# Editing a nanobody against an S24 family peptidase

The target is an S24 family peptidase from Moraxellaceae, possibly a single domain of it: MSMLVKNLEFLMYKKHVSANQLQELTGVAQSTTTRILKGDTVNPRDDVLQKYADYFGYTVAQLRYDDIENGVKVSDIVGVDNVVVGQVETDIQIPIYATYFCCGDGNDADFEEIKGYRGFSPDFFKTRNIKPDNFKLVCATNDSMSPHIEDGDEVGIDVSDKQIKDGEVYAILLDGAKMFKQIFFEGGGKLRLHSFNPNYDDKILTTDTADSLIVVGRKVYRAG

The starting binder is a nanobody of 125 residues: QVQLVETGGGLVQPGGSLRLSCTASGFTIEDNHMNWVRQAPGKGLEWLSGILSDGGETYYADSVKGRFTISRDNAKNTLYLQMNSLQPDDTAVYFCAKSNYGFFPTNPRNPNIIWGQGTQVTVSS

Co-folded model of the target and the binder:
Amino acid sequence: MSMLVKNLEFLMYKKHVSANQLQELTGVAQSTTTRILKGDTVNPRDDVLQKYADYFGYTVAQLRYDDIENGVKVSDIVGVDNVVVGQVETDIQIPIYATYFCCGDGNDADFEEIKGYRGFSPDFFKTRNIKPDNFKLVCATNDSMSPHIEDGDEVGIDVSDKQIKDGEVYAILLDGAKMFKQIFFEGGGKLRLHSFNPNYDDKILTTDTADSLIVVGRKVYRAG
Amino acid sequence: QVQLVETGGGLVQPGGSLRLSCTASGFTIEDNHMNWVRQAPGKGLEWLSGILSDGGETYYADSVKGRFTISRDNAKNTLYLQMNSLQPDDTAVYFCAKSNYGFFPTNPRNPNIIWGQGTQVTVSS
Repeated sequence: MSMLVKNLEFLMYKKHVSANQLQELTGVAQSTTTRILKGDTVNPRDDVLQKYADYFGYTVAQLRYDDIENGVKVSDIVGVDNVVVGQVETDIQIPIYATYFCCGDGNDADFEEIKGYRGFSPDFFKTRNIKPDNFKLVCATNDSMSPHIEDGDEVGIDVSDKQIKDGEVYAILLDGAKMFKQIFFEGGGKLRLHSFNPNYDDKILTTDTADSLIVVGRKVYRAG
Repeated sequence: QVQLVETGGGLVQPGGSLRLSCTASGFTIEDNHMNWVRQAPGKGLEWLSGILSDGGETYYADSVKGRFTISRDNAKNTLYLQMNSLQPDDTAVYFCAKSNYGFFPTNPRNPNIIWGQGTQVTVSS
């Protein structure tokens, strides 16, 4: 999957727009968007990409090369000036956990079963304003967020960021079951929990039923 | 030290108005989802209204929509509830609350909710 396809899929899911709706919003034909997403169009022209860029609020270069989902810019990897003192100073080693569950005091999750480690530069955390101690990596374990989170993907969670923002993706516990959901505010004090996989129905929580929800943190990273 | 202190409760006649205030310390109201909740005598908690951190969008329960208005003064770090057309059924202890979920779940034991001490509102002829 090219970075362009990854970015377009992410932005379309984040804004909740289909290829058909995107035609009306950007002027790019639905068939053109479908061919790009399938990988049939390997190197789309800049004039086509500019239409997406204008709508989503990015540059063509960002769409092509940045990892927008994970917030990794080309400038973060390749210095944009001649001061690439280019040493990855000691990477911060982050455990990859197999699972998490509600901690006994009910405010946080416990992460268990370290499967490995992944190194991140200090700049990864600095540019996201995340303390490394608050960044937790877990393996995804089901297909409800497919194709954007596949089973076995490594997903990074900022556990300090538990305040729900409309349209963001969170790691949650619902009746003790761990999952990732895109969360939307609905009127009347309702929350809509959305799966990226269209085979799964949205779940509506009301002020009466939201007690079973524990927000573990906001998804801020995916690799897989 | 995170703390919420409600003021402005009291006795009012039916049809009257009150404005409740909730002053926060230890955190910034603007950066948080804030709510008003009440508990009538012998009853459970009832969520009334919320104001979201992002953009200040407001939400109301059907029971108070059109009569109550939530607002905030970010410079004073204070949340308000303007209550109009009060009726005896509005008699309750009124609480402000900070919630991560945007809205207040009705479980008073939810550890993700920071509560104020409450202020009594009595509507009586």

Residues are numbered sequentially along each chain, with no antibody numbering scheme. The site on the target includes strand residues F185, G187, K190, L191, L205, T206 and L213 to V215, along with helical A210 and D211. Target loops supply G106, N107, K162 to I164, G188, G189, T207 and D208. Both chains have an N107, so watch which one is meant.

Each variant is compared with the parent sequence, the best design up to that point. All structures and outcomes are computed predictions, with no experimental confirmation.

## 1. L52->Q/P111->A

In the binder, L52 of CDR2 rests against target F185, and P111 of CDR3 lies on target G106 and N107. What happens when the leucine becomes a polar glutamine and the proline an alanine?

The variant underperforms in silico, and the starting design remains the parent sequence. No reliable binding arrangement emerges, so there are no new contacts to read. An amide may be a poor partner for the phenyl ring of F185, but this pair alone cannot show which edit is responsible.

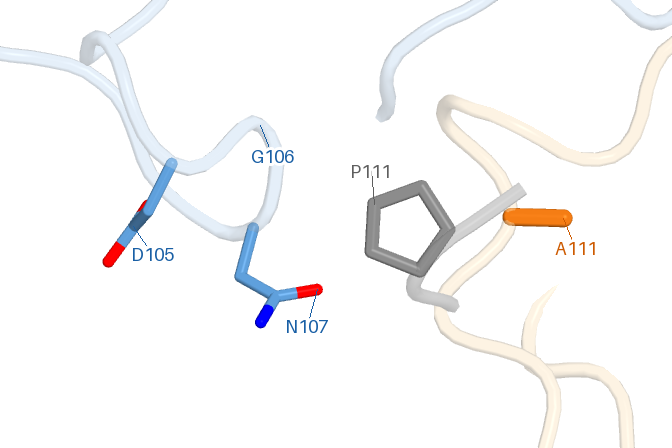
P111->A is overlaid on the parent's pose, with the old side chain in gray, the new one in orange, and target D105, G106 and N107 in blue. These views use one predicted model apiece and draw its polar contacts as dashes; the description keeps to bonds found in a majority of the models.

## 2. T58->P/P111->A

Binder T58, in CDR2, has no consistent contact with the target, while P111 lies against target G106 and N107. How does the same alanine edit fare alongside a proline at 58?

This pair ranks higher and is carried forward. A111 touches target N107 and forms a backbone hydrogen bond with it, while P58 makes no lasting contact. Elsewhere, binder N100 gains contact with target Q163, and framework W47 leaves target G188, G189 and T207.

Replacing proline frees a backbone NH and loosens the loop, which may allow the new bond, though P58 could also contribute. Since P111->A appears in both variants, suspicion for the earlier loss falls on L52->Q.

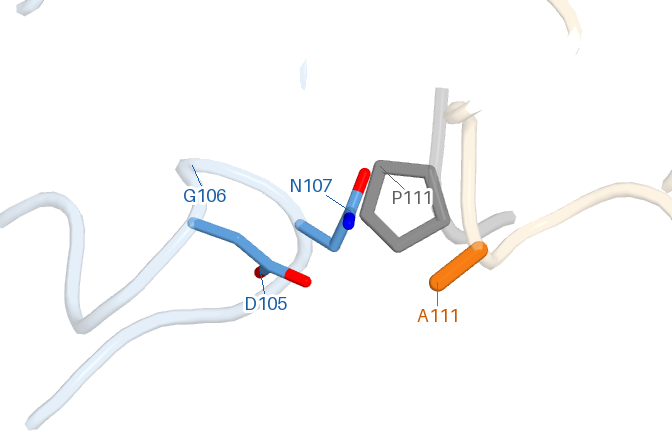
P111->A is shown beside target D105, G106 and N107.

## 3. L52->Q/N107->Q

Binder L52 still meets target F185, and the binder's N107, in CDR3, touches and hydrogen-bonds to target D211. What does glutamine do at both positions?

The variant ranks far lower and is set aside, with no dependable placement on the target. Glutamine preserves the amide at 107 but removes the purely hydrocarbon side chain at 52. The latter edit has now appeared in two losses, making it the likelier cause.

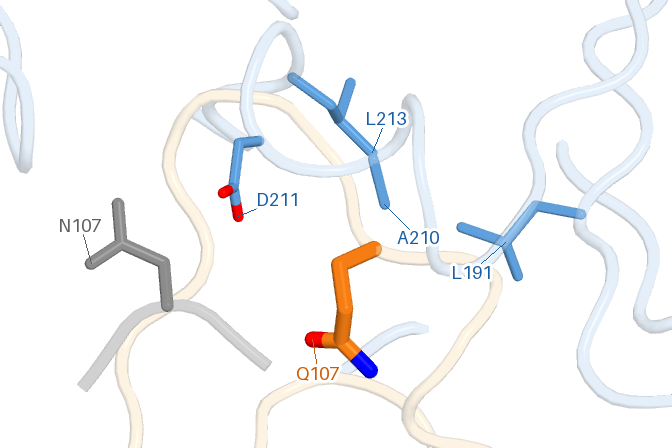
Binder N107->Q is overlaid on the parent's pose near target L191, A210, D211 and L213.

## 4. L52->T/F103->L

With binder L52 against target F185 and CDR3 residue F103 against target G189, what follows from making both side chains smaller?

The result underperforms in silico by a wide margin, and the prediction settles on no clear complex. Threonine may be too short and polar for F185, while leucine lacks the flat face that a ring can lay over a glycine. Either change could explain the loss.

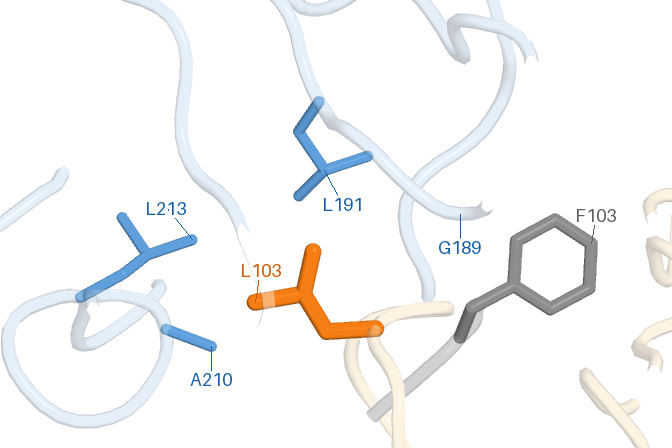
F103->L is shown with target G189, L191, A210 and L213.

## 5. F103->Y/P105->R

Binder F103 covers target G189, and nearby P105 only grazes target T207, A210 and D211. How does CDR3 respond to a hydroxyl on the ring and an arginine near the aspartate?

This variant ranks far below the parent sequence. Its placement is uncertain, so there is no evidence of a salt bridge. The hydroxyl might lack room or a partner, or the loop might need proline to hold its shape.

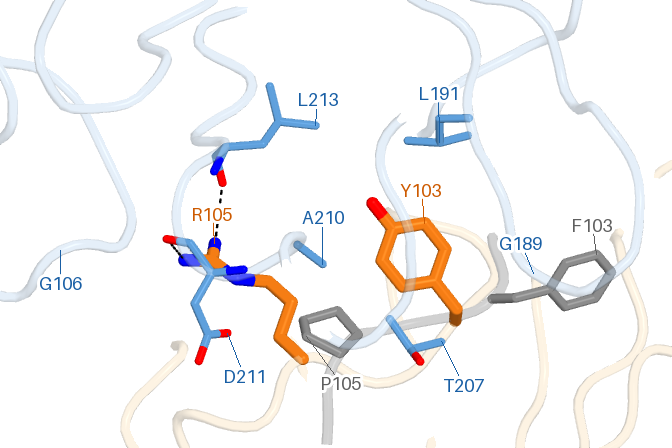
F103->Y/P105->R is shown with target residues including G189, L191, T207, A210 and D211.

## 6. L52->Q/P105->I

Binder P105 brushes target T207, A210 and D211, and L52 contacts target F185. What if a hydrophobic isoleucine at 105 accompanies glutamine at 52?

The pair ranks much lower and yields no trustworthy structure of the complex. Both positions have featured in earlier losses, so weaker contact with F185 and an altered CDR3 shape are both plausible. Because L52->Q is already suspect, this says little about isoleucine itself.

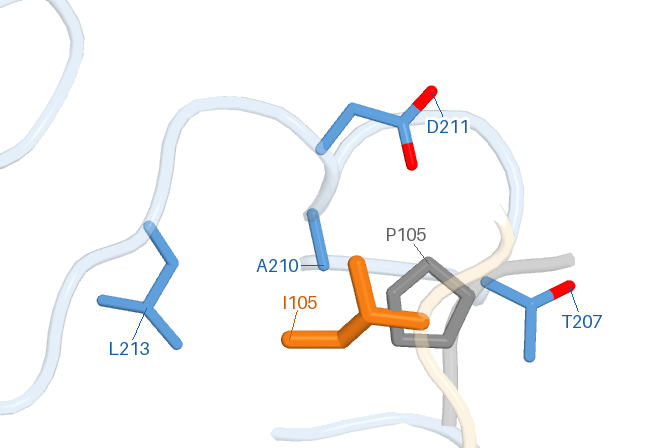
P105->I is shown beside target T207, A210, D211 and L213.

## 7. H33->Y/Y101->F

Binder H33, in CDR1, touches target Q163 and F185 and hydrogen-bonds to the backbone of I164. In CDR3, Y101 lies against target I164 and L213 to V215, bonding to the backbone of L213 and V215. What comes of exchanging each for another aromatic residue?

The variant underperforms in silico, and the binder shifts on the target. Y33 only skims Q163, while F101 sits among I164, L191, A210 and L213 without the tyrosine's hydrogen bonds. Binder N32, S99 and N100 gain interactions with target Q163, but D31 loses its bond there, and binder L52 and Y59 leave target F185 and G187.

The original rings probably help position the binder through their bonds to the target backbone, something aromatic bulk alone would not do.

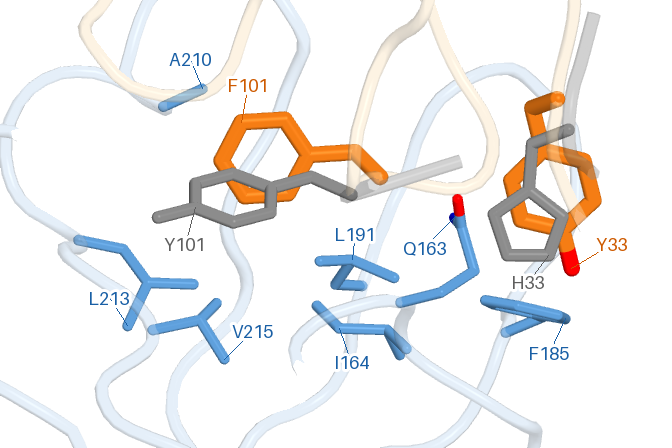
H33->Y/Y101->F is shown with target residues including Q163, I164, F185, L213 and V215.

## 8. S53->R/A111->R

Binder S53, in CDR2, lightly touches target Q163, and A111 holds its contact and backbone bond with target N107. What is the effect of putting arginine at both small positions?

The design ranks far lower, and no convincing complex is predicted. Long, charged side chains may crowd these spots, and neither of the old partners offers a negative charge in return.

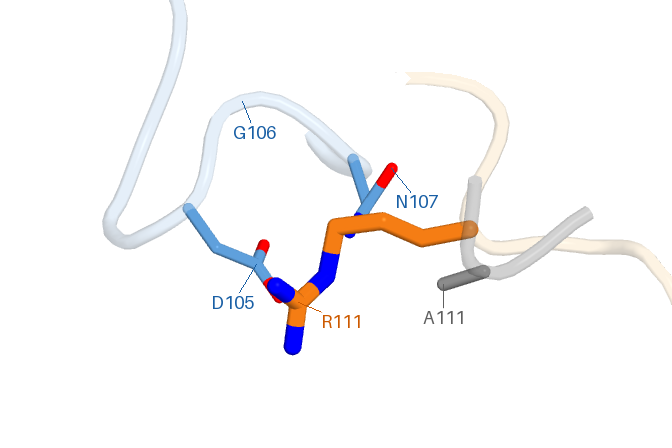
A111->R is overlaid on the parent's pose beside target D105, G106 and N107.

## 9. F104->V/N107->Q

In CDR3, binder F104 makes only glancing contact with target T207, and binder N107 touches and hydrogen-bonds to target D211. What happens when the first shrinks and the second lengthens?

This variant outperforms the parent sequence in silico by a large margin and takes its place. V104 still just grazes T207, and Q107 touches D211 without the hydrogen bond. Binder W47 returns to target G188 and G189, and H33 gains a backbone bond to target Q163. Binder Y101 gives up its contact with target I164 and its bond to V215.

Contacts at the edited positions do not explain the gain. Removing a bulky, little-used ring may let the binder settle differently, but neither edit is isolated. N107->Q is at least compatible with a good result, which again points to L52->Q in variant 3.

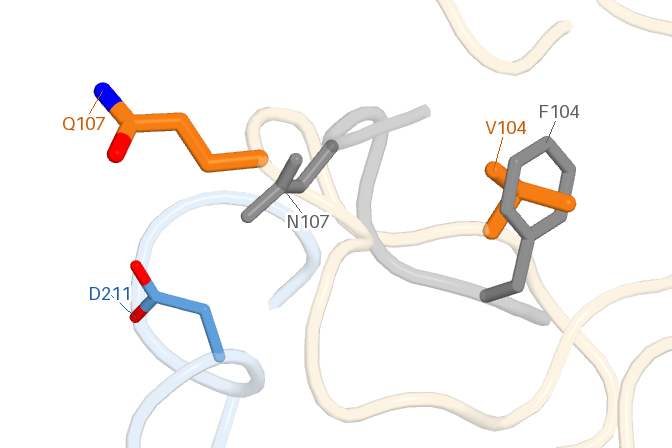
Binder edits F104->V/N107->Q are shown with target D211.

## 10. Y101->S/T106->Y

Binder Y101 now contacts target A210, L213 and V215 and bonds to the backbone of L213. T106, also in CDR3, pairs backbone to backbone with target T207 and bonds through its side chain to that backbone and to D208. What if 101 becomes small and 106 aromatic?

The variant ranks far lower and cannot be placed with confidence. Serine probably cannot span the nonpolar patch to reach L213, and a tyrosine at 106 would hold its hydroxyl too far out to copy threonine's bonds.

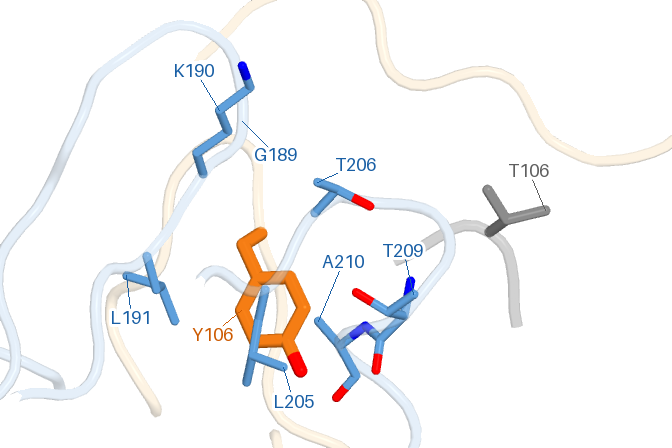
T106->Y is overlaid on the parent's pose near target residues including G189, K190, L191, L205 and T206.

## 11. L52->M/N112->G

Binder L52 leans on target F185, while N112 in CDR3 scarcely reaches target N107 and K162. How do methionine and glycine compare?

The two designs rank about level, so the parent sequence stays. M52 keeps the contact with F185, and G112 has no regular partner. Set beside the glutamine and threonine variants, this suggests that position 52 needs a nonpolar side chain with enough reach, which need not be leucine.

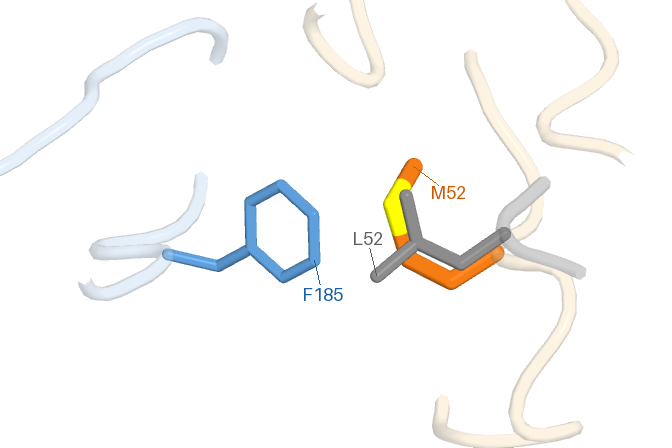
L52->M is shown against target F185.

## 12. V104->F/T106->I

Binder V104 skims target T207, and T106 hydrogen-bonds to target T207 and D208. What results from restoring phenylalanine at 104 and placing isoleucine at 106?

In silico, the pair underperforms heavily, leaving the binding geometry unresolved. Isoleucine keeps threonine's branching but lacks its hydroxyl, so lost hydrogen bonds are a reasonable explanation. The returning ring may also undo part of the gain from variant 9.

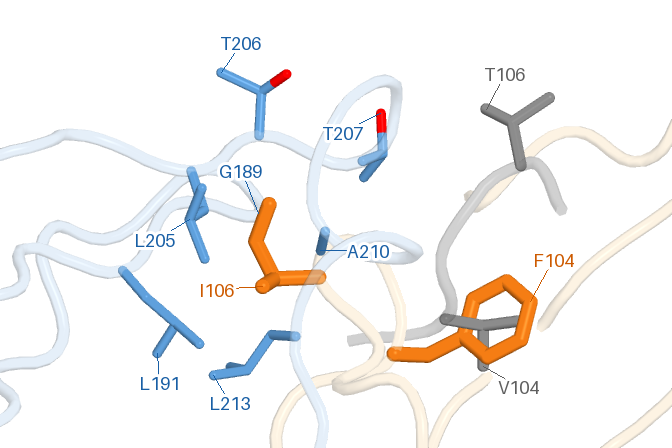
V104->F/T106->I is overlaid on the parent's pose near target residues including L191, T206, T207 and A210.

## 13. S53->Q/P105->M

In the current parent sequence, binder S53 hydrogen-bonds to target Q163 and P105 sits against target A210. What do longer side chains of broadly similar polarity bring?

They rank much lower, with no well-defined complex. As in earlier variants at these positions, the extra length may be hard to accommodate, or losing proline may loosen CDR3. The two effects cannot be separated here.

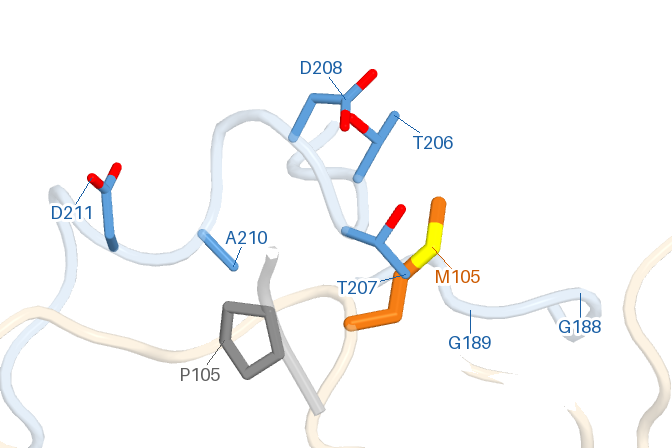
P105->M is overlaid on the parent's pose near target residues including T207, D208, A210 and D211.

## 14. F103->H/R109->W

Binder F103 now nestles among target G189, K190, L191, T206, T207 and A210, and R109 in CDR3 forms a salt bridge with target D211. How do histidine and tryptophan fare in their places?

The variant strongly underperforms in silico. H103 retains only G189, and W109 loses the salt bridge and merely brushes target N107. Binder Y101 regains its contact with target I164 and its bond to V215, but both Y101 and P105 leave target A210, and H33 loses its backbone bond to target Q163.

A smaller, more polar ring probably fills the pocket less well, and neutral tryptophan cannot complement the aspartate's charge. Both may matter.

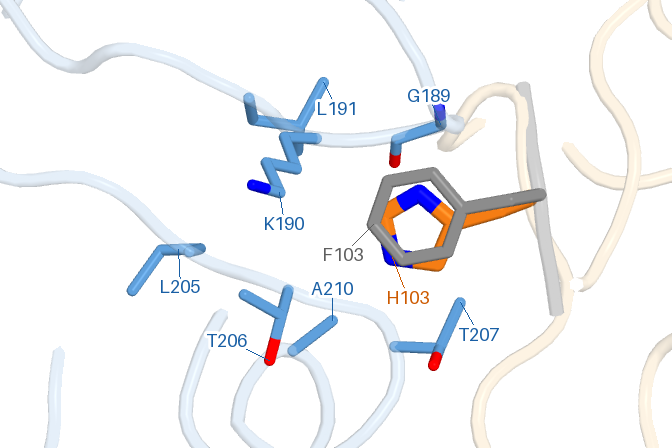
F103->H is shown among target G189, K190, L191, L205, T206, T207 and A210.

## 15. H33->F/Y101->V

Binder H33 touches target Q163 and F185 and bonds to Q163 and I164. Y101 meets target A210, L213 and V215, bonding to the backbone of L213. What happens when both side chains become pure hydrocarbon?

This variant ranks far lower, and its position on the target is unclear. Neither new side chain can form a hydrogen bond, and valine also sacrifices reach. That fits the reading of variant 7, although these positions again change together.

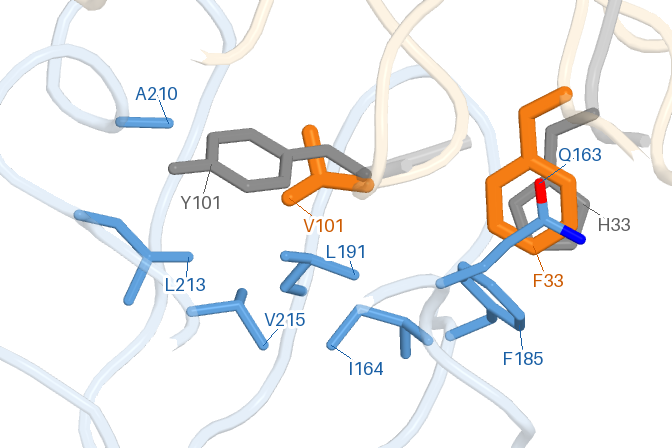
H33->F/Y101->V is shown with target residues including Q163, I164, F185, L213 and V215.

## What this target wants from a binder

The best design overall carries T58->P/F104->V/N107->Q/P111->A: QVQLVETGGGLVQPGGSLRLSCTASGFTIEDNHMNWVRQAPGKGLEWLSGILSDGGEPYYADSVKGRFTISRDNAKNTLYLQMNSLQPDDTAVYFCAKSNYGFVPTQPRNANIIWGQGTQVTVSS

It ranks far higher than the starting design, and its interface is predicted with moderate confidence.

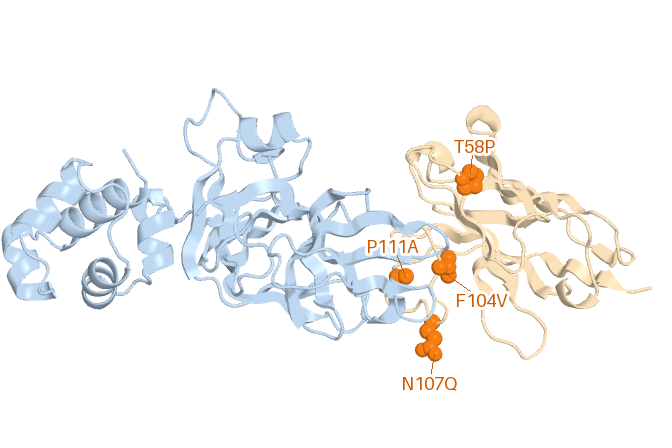
The final complex is shown with the target in pale blue, the binder in pale orange, and side chains that differ from the start as orange spheres.

The predictions favor a binder that combines nonpolar contact with hydrogen bonds to the target's backbone. Because edits come in pairs, the preference at each position is an inference. In CDR3, the favored residues are phenylalanine at 103 for the pocket around target G189 and L191, tyrosine at 101 to cover and bond to target L213, and threonine at 106 for target T207 and D208. Proline at 105 meets target A210, while glutamine at 107 and a positive arginine at 109 face target D211.

In the other loops, the predictions favor histidine at 33 beside target Q163 and I164, a small polar serine at 53, and leucine or methionine at 52 against target F185. Binder D31, W47, Y59 and N100 add contacts, but no edit tests them.

The changes to avoid, by these predictions, are polar replacements at 52 or 103, bulkier residues at 53 or 105, and the loss of side-chain hydrogen bonds at 33, 101 or 106. The computed gains come from edits around these central contacts that leave the central residues in place.